Interviewer: How does a binder cover an oily patch while satisfying the charges and backbone groups around it? That is the problem at this site on cysteine dioxygenase from Dermacoccaceae.

The target is: MSLAPALRSSTALTPRQLLSITHLFADEPRLKSFTDADGDDSGRRWYQLARTSRVQVWGIYWPAGSATGWHDHGDASGAFLTVSGTLTEHWWRSGEQVRQQRPGVGRPFTAAHIHDVRNTSSEPAISVHAYSPVLDVMTRYALRDGELWVTGTDRDGDDW

The starting minibinder, 81 residues long, is: MSEELRKELEKLSKKLNEEEKKIYFKRLKKFEEWAKEFIGSGEPDEAPILFLIQVEVILDSFFVFKGLLTKEEVEKILSKV

Computed backbone of the complex, before any changes:
């Protein structure tokens, strides 16, 4: 019994399945040090922990005060799990919603999800993120006068 | 999980040090437990495919990043079982 043809399909995973995948990487040894990781000007750093034809998994380091800014994930559903430290997720659902994500707390979301993930604490944080299908495009937004306005688009291979 | 896949996964584990083996088998065990929960959730047609996708993620993370297997070799391993 071979499932190889189905493995090559673009079947996306659900947010619940993606959340389960983030938990598998909570003890990933690469999360102990991000010295060699890719990074941006905010000081955030990341490793791609896995990439298949339909699933990406990332480990992300968040220095105190860092944030993603408002964005979506195109056609991808996702989940993220806070492994250490605390993150604060701001998300959009007929207005701004806010919730703290303490260690061990995961957040699954569908493709329509627009959020801004922030480390507003005084300590660094580490999280694991999973996406399906593989990220292709990400729209960025600014919150102004109570509304989200598109400000740009990033594609696969750009800095996230 | 088929016996053929289980034998291949154990063979691959010989390429890992003891710390890596512990994590590798722990992840494989969690996937098997998760696959059983999936079958119980009433979506049985998708469970075997999702199990293989998850095993692919494990093999990618342990062997492709270390240059011990290519992505194509991982696909071949999974296609044979």
């Amino acid at each position: 019994m071979s499932l190889a043809p189905a493995l090559r399909s673009s079947t996306a995973l659900t947010p619940r399945q993606l959340l389960s995948i983030t938990h598998l990487f909570a003890d990933e040894p690469r999360l102990k040090s991000f010295t060699d990781a890719d990074g941006d000007d905010s000081g955030r750093r990341w490793y791609q922990l896995a990439r298949t034809s339909r699933v990406q998994v990332w480990g992300i380091y968040w220095p105190a005060g860092s944030a993603t800014g408002w964005h979506d994930h195109g056609d991808a559903s996702g989940a993220f799990l806070t492994v250490s430290g605390t993150l604060t997720e701001h998300w959009w659902r007929s207005g701004e919603q806010v919730r703290q994500q303490r260690p061990g707390v995961g957040r699954p979301f569908t493709a329509a999800h627009i959020h801004d993930v922030r480390n507003t604490s005084s300590e660094p944080a580490i999280s694991v993120h999973a996406y399906s299908p593989v990220l292709d495009v990400m729209t960025r937004y600014a919150l102004r006068d109570g509304e989200l306005w598109v400000t740009g688009t990033d594609r696969d291979g750009d800095d996230w | 999980m088929s016996e053929e896949l289980r034998k291949e996964l154990e063979k691959l584990s010989k390429k890992l040090n003891e710390e890596e083996k512990k994590i590798y088998f722990k992840r494989l065990k969690k996937f098997e437990e998760w696959a059983k929960e999936f079958i119980g959730s009433g979506e049985p047609d998708e469970a075997p495919i999702l199990f293989l996708i998850q095993v692919e993620v494990i093999l990618d993370s342990f062997f492709v990043f270390k240059g011990l297997l290519t992505k194509e070799e991982v696909e071949k391993i999974l296609s044979k079982v």

Designer: Every structure and shift in binding discussed here is computed rather than measured. Each variant is built on the running best and compared with it.

Interviewer: If the starting binder acquires W34I/F65M, which way does binding move?

Designer: Sharply upward, the prediction says. In helix 2, W34 only grazes target S20, whereas I34 rests against S20, H23 and L24, perhaps because a smaller, branched side chain fits better. In helix 3, M65 keeps the phenylalanine's contacts with target Q48, L49 and A50. Neither change is tested alone, and both carry forward.

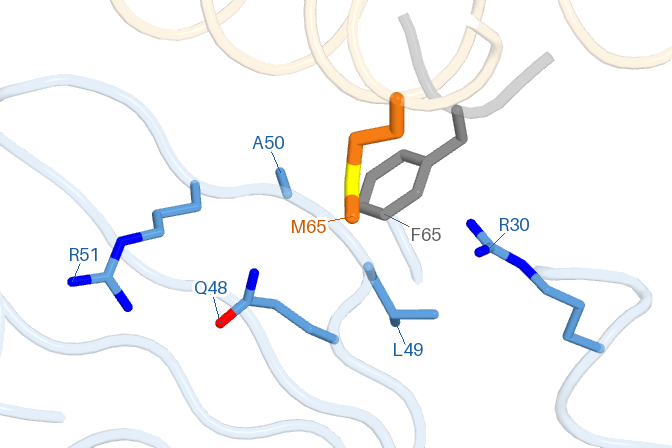
F65M beside target R30, Q48, L49, A50 and R51, with the old side chain gray, the new one orange and target residues blue. Only one of the repeated predictions is pictured each time, with dashes for its possible hydrogen bonds; only those that persist from model to model count as bonds in the text.

Interviewer: How does E43I/D60L alter recognition?

Designer: Predicted recognition worsens greatly. Loop residue E43 loses its salt bridge to target R16, and D60, in helix 3, its hydrogen bond to the backbone of target R51. Hydrocarbon side chains can supply neither, and the binder shifts position.

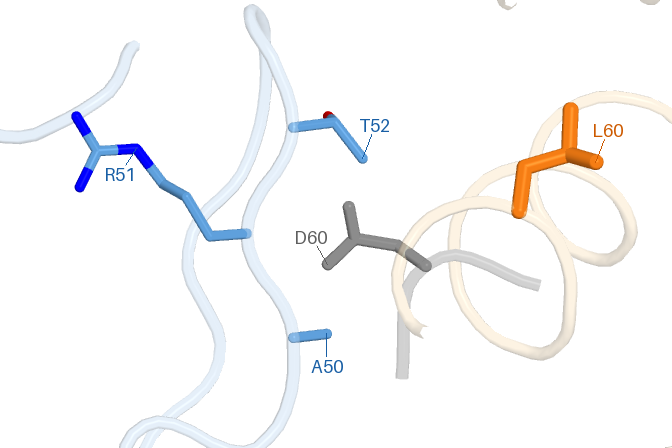
D60L beside target A50, R51 and T52.

Interviewer: Does the binder do better with E56Q?

Designer: No, it is predicted to bind worse. This helix 3 position still touches target T52, but neutral glutamine loses the salt bridge to R54, suggesting that the charge matters.

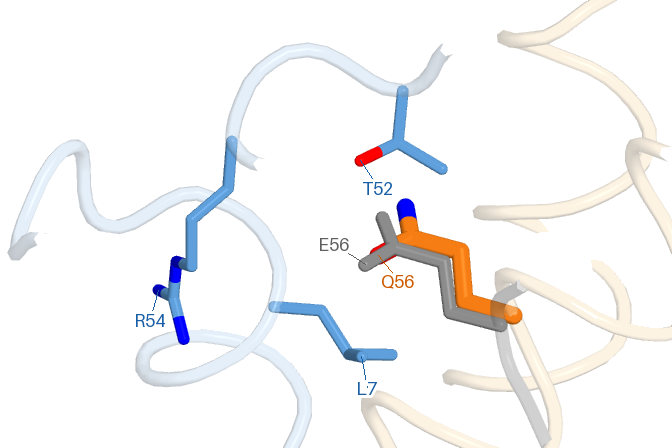
E56Q beside target L7, T52 and R54.

Interviewer: Would you expect R27Y/E46Y to improve, impair or maintain binding?

Designer: It likely maintains it. In helix 2, R27 forms salt bridges with target D27 and E28; tyrosine hydrogen-bonds to E28 instead and stays against F25. Binder K30 replaces K26 as a partner for target D27, possibly compensating. Loop residue E46 has only faint contacts to lose. The running best stands.

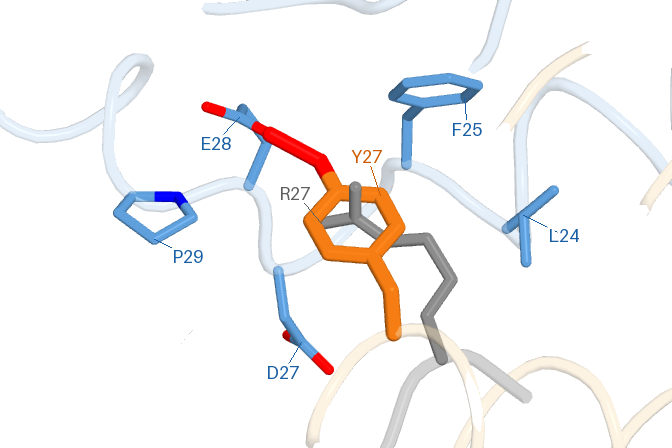
R27Y beside target L24, F25, D27, E28 and P29.

Interviewer: Suppose the running best takes M65K. Where does binding go?

Designer: Probably nowhere. Lysine gives up the packing along target Q48 to A50 and sits near the like-charged R30. Gains elsewhere, including binder V57 against target A50, may offset that.

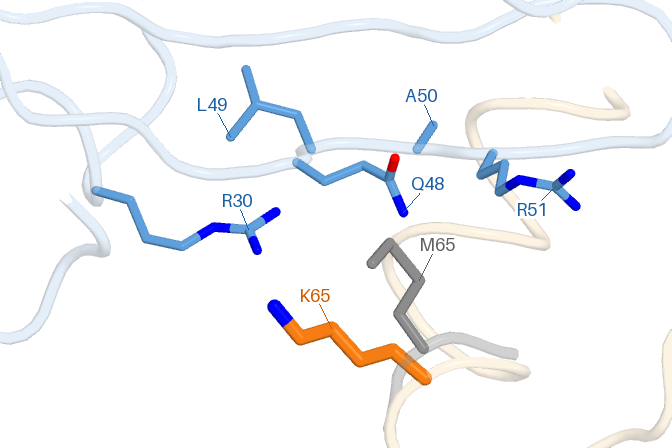
M65K beside target R30 and Q48 to R51.

Interviewer: What does F38N/E43Y do to recognition?

Designer: It worsens in the prediction. F38, in helix 2, lies against target R16, while asparagine makes no lasting contact. Y43 still touches R16 but cannot form glutamate's salt bridge. Either loss could be responsible.

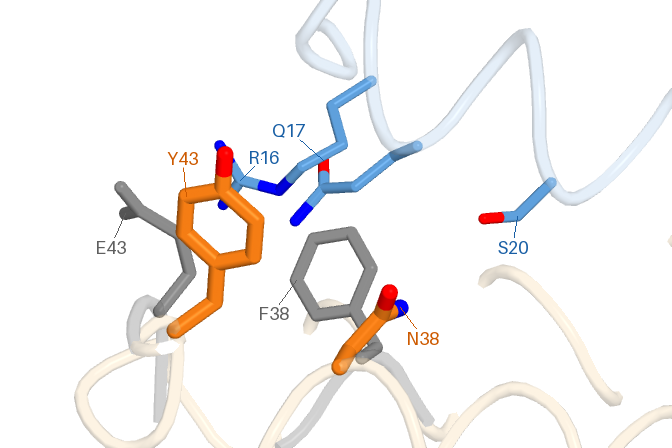
F38N/E43Y beside target R16, Q17 and S20.

Interviewer: Is binding stronger with S61A/K71I?

Designer: No, it is predicted to be far weaker. In helix 3, alanine stays against target F25 but lacks serine's hydrogen bonds to R30 and the L49 backbone. In helix 4, isoleucine loses lysine's bond to the target R51 backbone. Their separate costs are unknown.

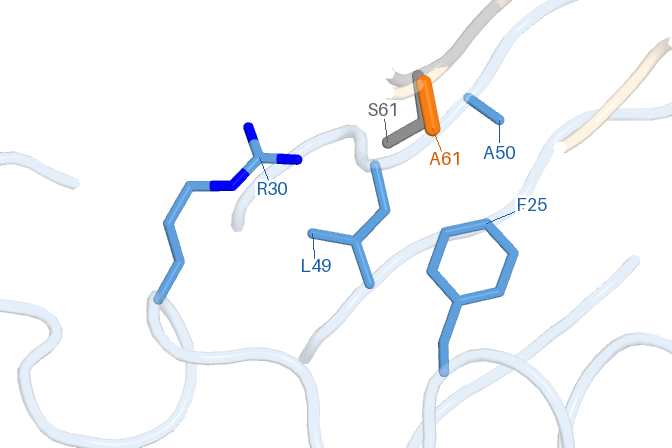
S61A beside target F25, R30, L49 and A50.

Interviewer: What is your estimate for F31A?

Designer: It likely improves binding greatly, and it carries forward. Both side chains at this helix 2 position merely brush target L24, so the contacts do not explain the gain.

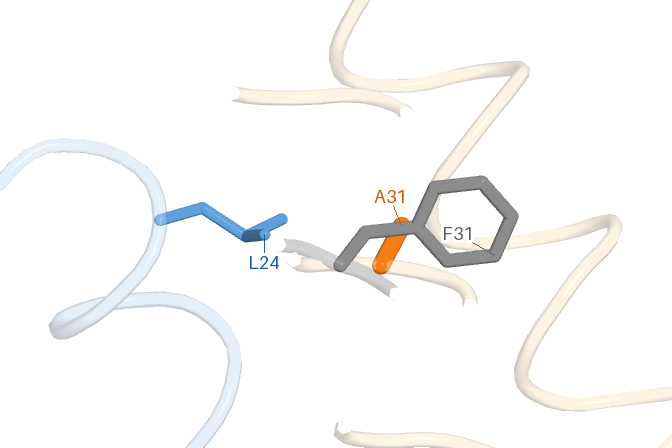
F31A beside target L24.

Interviewer: If we add E46Y/V81W, which way does binding move?

Designer: Downward, most likely. Y46 loses a faint contact with target Q17, and the binder's last residue goes from skimming target M1 and S2 to skimming L3 and A4. Such marginal contacts offer no clear cause.

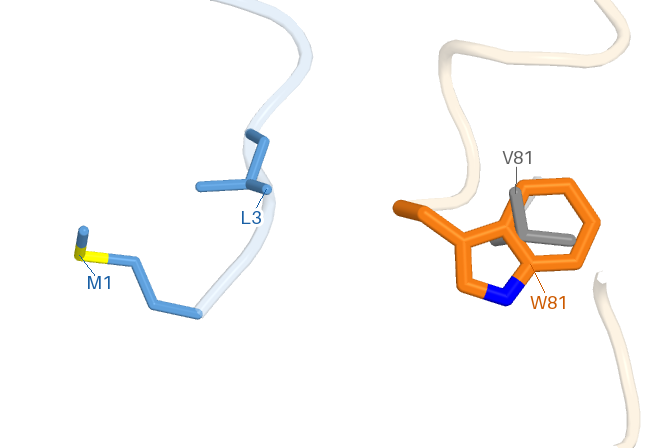
V81W beside target M1 and L3.

Interviewer: How does M65I affect recognition?

Designer: Predicted recognition is essentially unchanged. Methionine touches target Q48 and A50, and isoleucine L49 and A50, apparently an even trade. M65 stays.

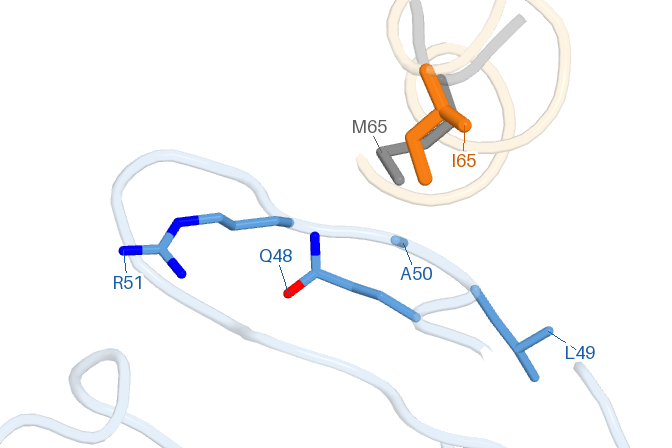
M65I beside target Q48, L49, A50 and R51.

Interviewer: Does R27H/S61I make it bind better?

Designer: No, modelled binding is worse. Histidine hydrogen-bonds to target E28 but loses arginine's salt bridges and its bond to the L24 backbone. I61 adds packing against target L49 and A50 while forfeiting serine's hydrogen bonds. The extra packing seemingly cannot repay the combined polar losses.

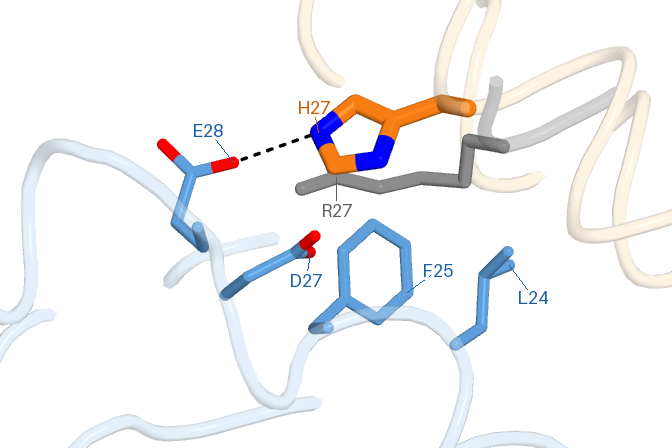
R27H beside target L24, F25, D27 and E28.

Interviewer: Should M65S improve, impair or maintain binding?

Designer: It likely maintains it. Serine lets go of target Q48 and A50, which suggests that methionine's packing there contributes little. The running best stays as it is.

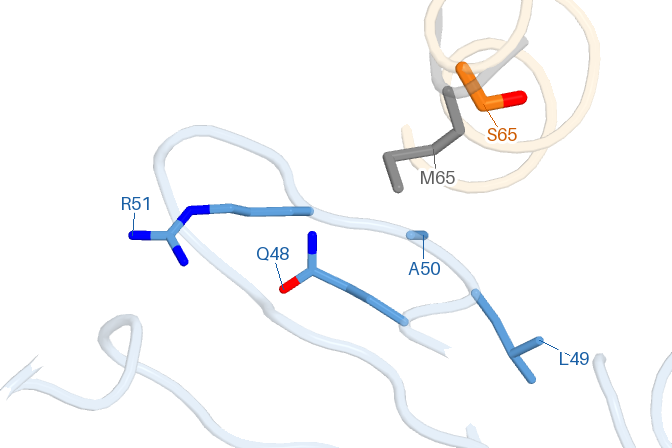
M65S beside target Q48, L49, A50 and R51.

Interviewer: Suppose it acquires D45Y/V81S. Where does binding go?

Designer: Upward, most likely. Loop residue D45 has no stable partner, whereas tyrosine lies against target T11 and L13 and hydrogen-bonds to the T11 backbone. Binder E43 also picks up contacts with target T14 and R16, while S81 only grazes target L3. The loop may be better seated, though neither change is isolated. Both carry forward.

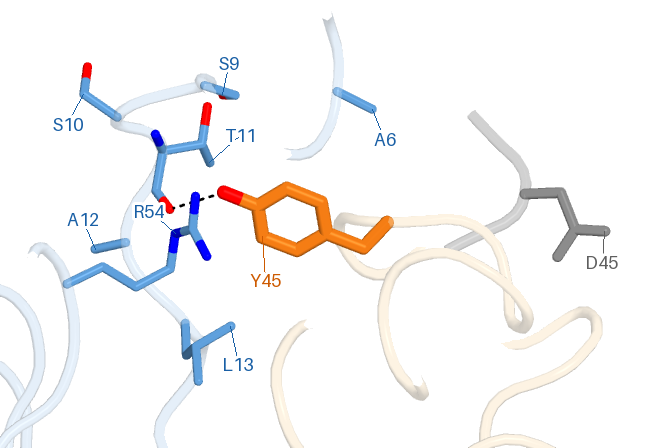
D45Y near target T11, A12 and L13, with the old binder laid onto the new pose.

Interviewer: How does recognition respond to F38N/E43D?

Designer: It is predicted to worsen. N38 hydrogen-bonds to target R16 but loses the ring's packing against R16 and Q17. The shorter D43 keeps the salt bridge to target R16 but loses the hydrogen bond to T14. Preserving the charge appears insufficient for this pair.

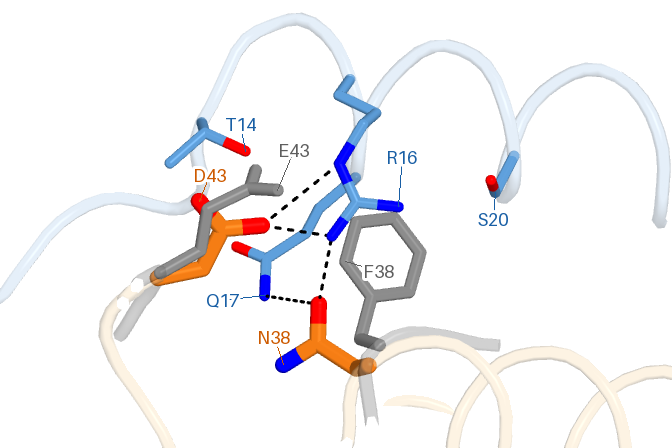
F38N/E43D beside target T14, R16, Q17 and S20.

Interviewer: Is binding better with Y45F/D60E?

Designer: No, computed binding is worse. F45, lacking the hydroxyl, leaves target T11 and L13 for M1. The longer E60 touches target A50 and R51 but loses the bond to the R51 backbone. Both changes look conservative, yet each removes a hydrogen bond.

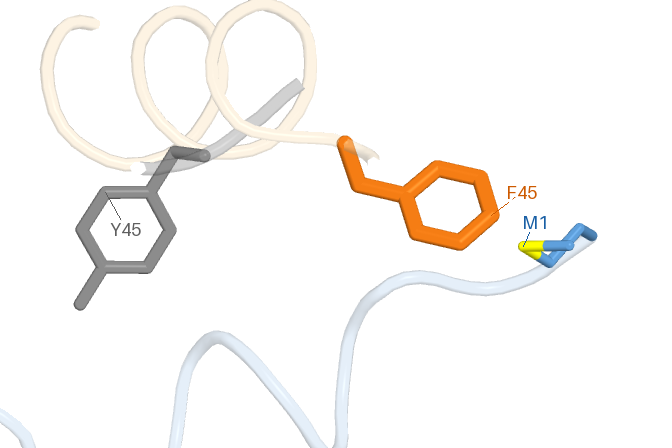
Y45F beside target M1, with the old binder laid onto the new pose.

Interviewer: What would you estimate for E37P/E43D?

Designer: It likely impairs binding. Here D43 loses hold of target T14 and R16, and neighbouring binder P44 loses contacts too. Position 37 hardly reaches target R16 either way, but proline may disturb helix 2.

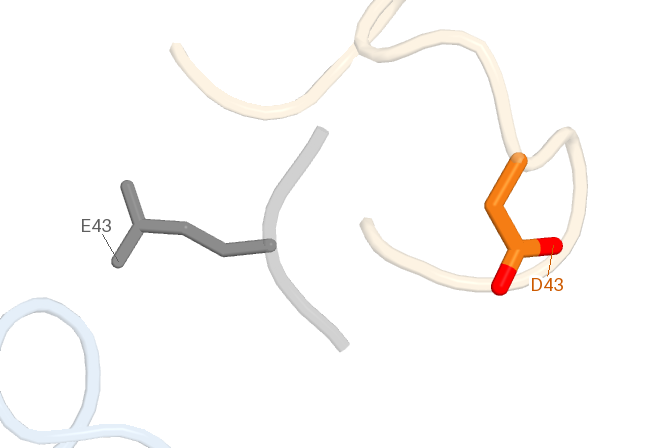
E43D, with the old binder laid onto the new pose and no target residue close enough to draw.

Interviewer: With F38T/D60L, which direction does binding take?

Designer: Steeply downward, most likely. Threonine loses the ring's contacts with target R16 and Q17. Leucine still touches target T52 but cannot hydrogen-bond to the R51 backbone. Both variants containing D60L fare far worse, although it never appears alone.

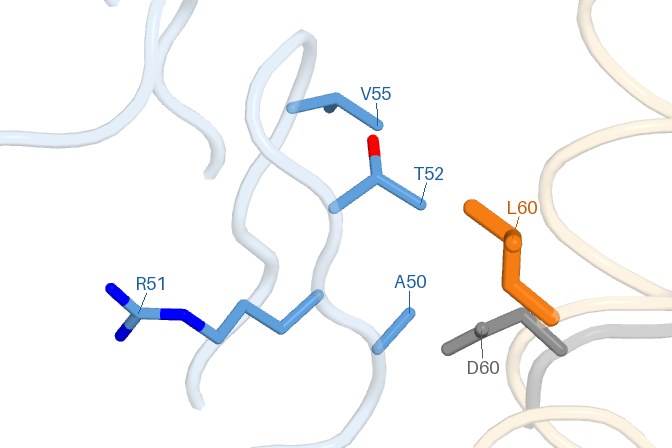
D60L beside target A50, R51, T52 and V55.

Interviewer: Which design comes out best overall?

Designer: The one carrying F31A/W34I/D45Y/F65M/V81S. Its predicted binding is far better than the start's, and its interface is modelled with confidence.

Its sequence is: MSEELRKELEKLSKKLNEEEKKIYFKRLKKAEEIAKEFIGSGEPYEAPILFLIQVEVILDSFFVMKGLLTKEEVEKILSKS

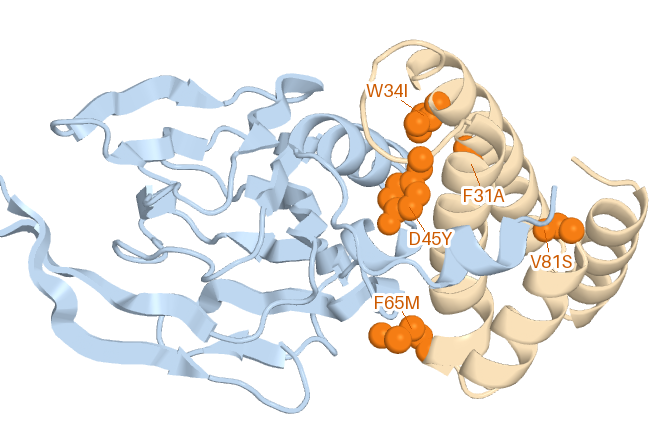
The final complex, with the target pale blue, the binder pale orange and side chains that differ from the start as orange spheres.

Interviewer: So what does this target want from a binder?

Designer: The predictions favor hydrophobic packing bordered by well-placed polar groups. Binder I34 and I58 cover target L24, binder V57 meets target F25 and V55, and binder I49 and L52 lie against target L3. Alanine is preferred to phenylalanine at binder position 31, and glutamate to glutamine at 56, opposite target R54. Single changes support both preferences.

Paired changes give less certain support to binder F38 and E43 near target R16, and to binder Y45, whose ring and hydroxyl suit the loop at target T11. They also favor binder D60, S61 and K71, which hydrogen-bond to the backbone of the target strand at L49 and R51.

Binder R27 faces target D27 and E28, though a variant with tyrosine there holds level, and binder position 65 tolerates methionine, lysine, isoleucine or serine. The predictions argue against trading the polar side chains at binder 43, 60, 61 and 71 for hydrophobic ones, and against assuming that aspartate and glutamate are interchangeable.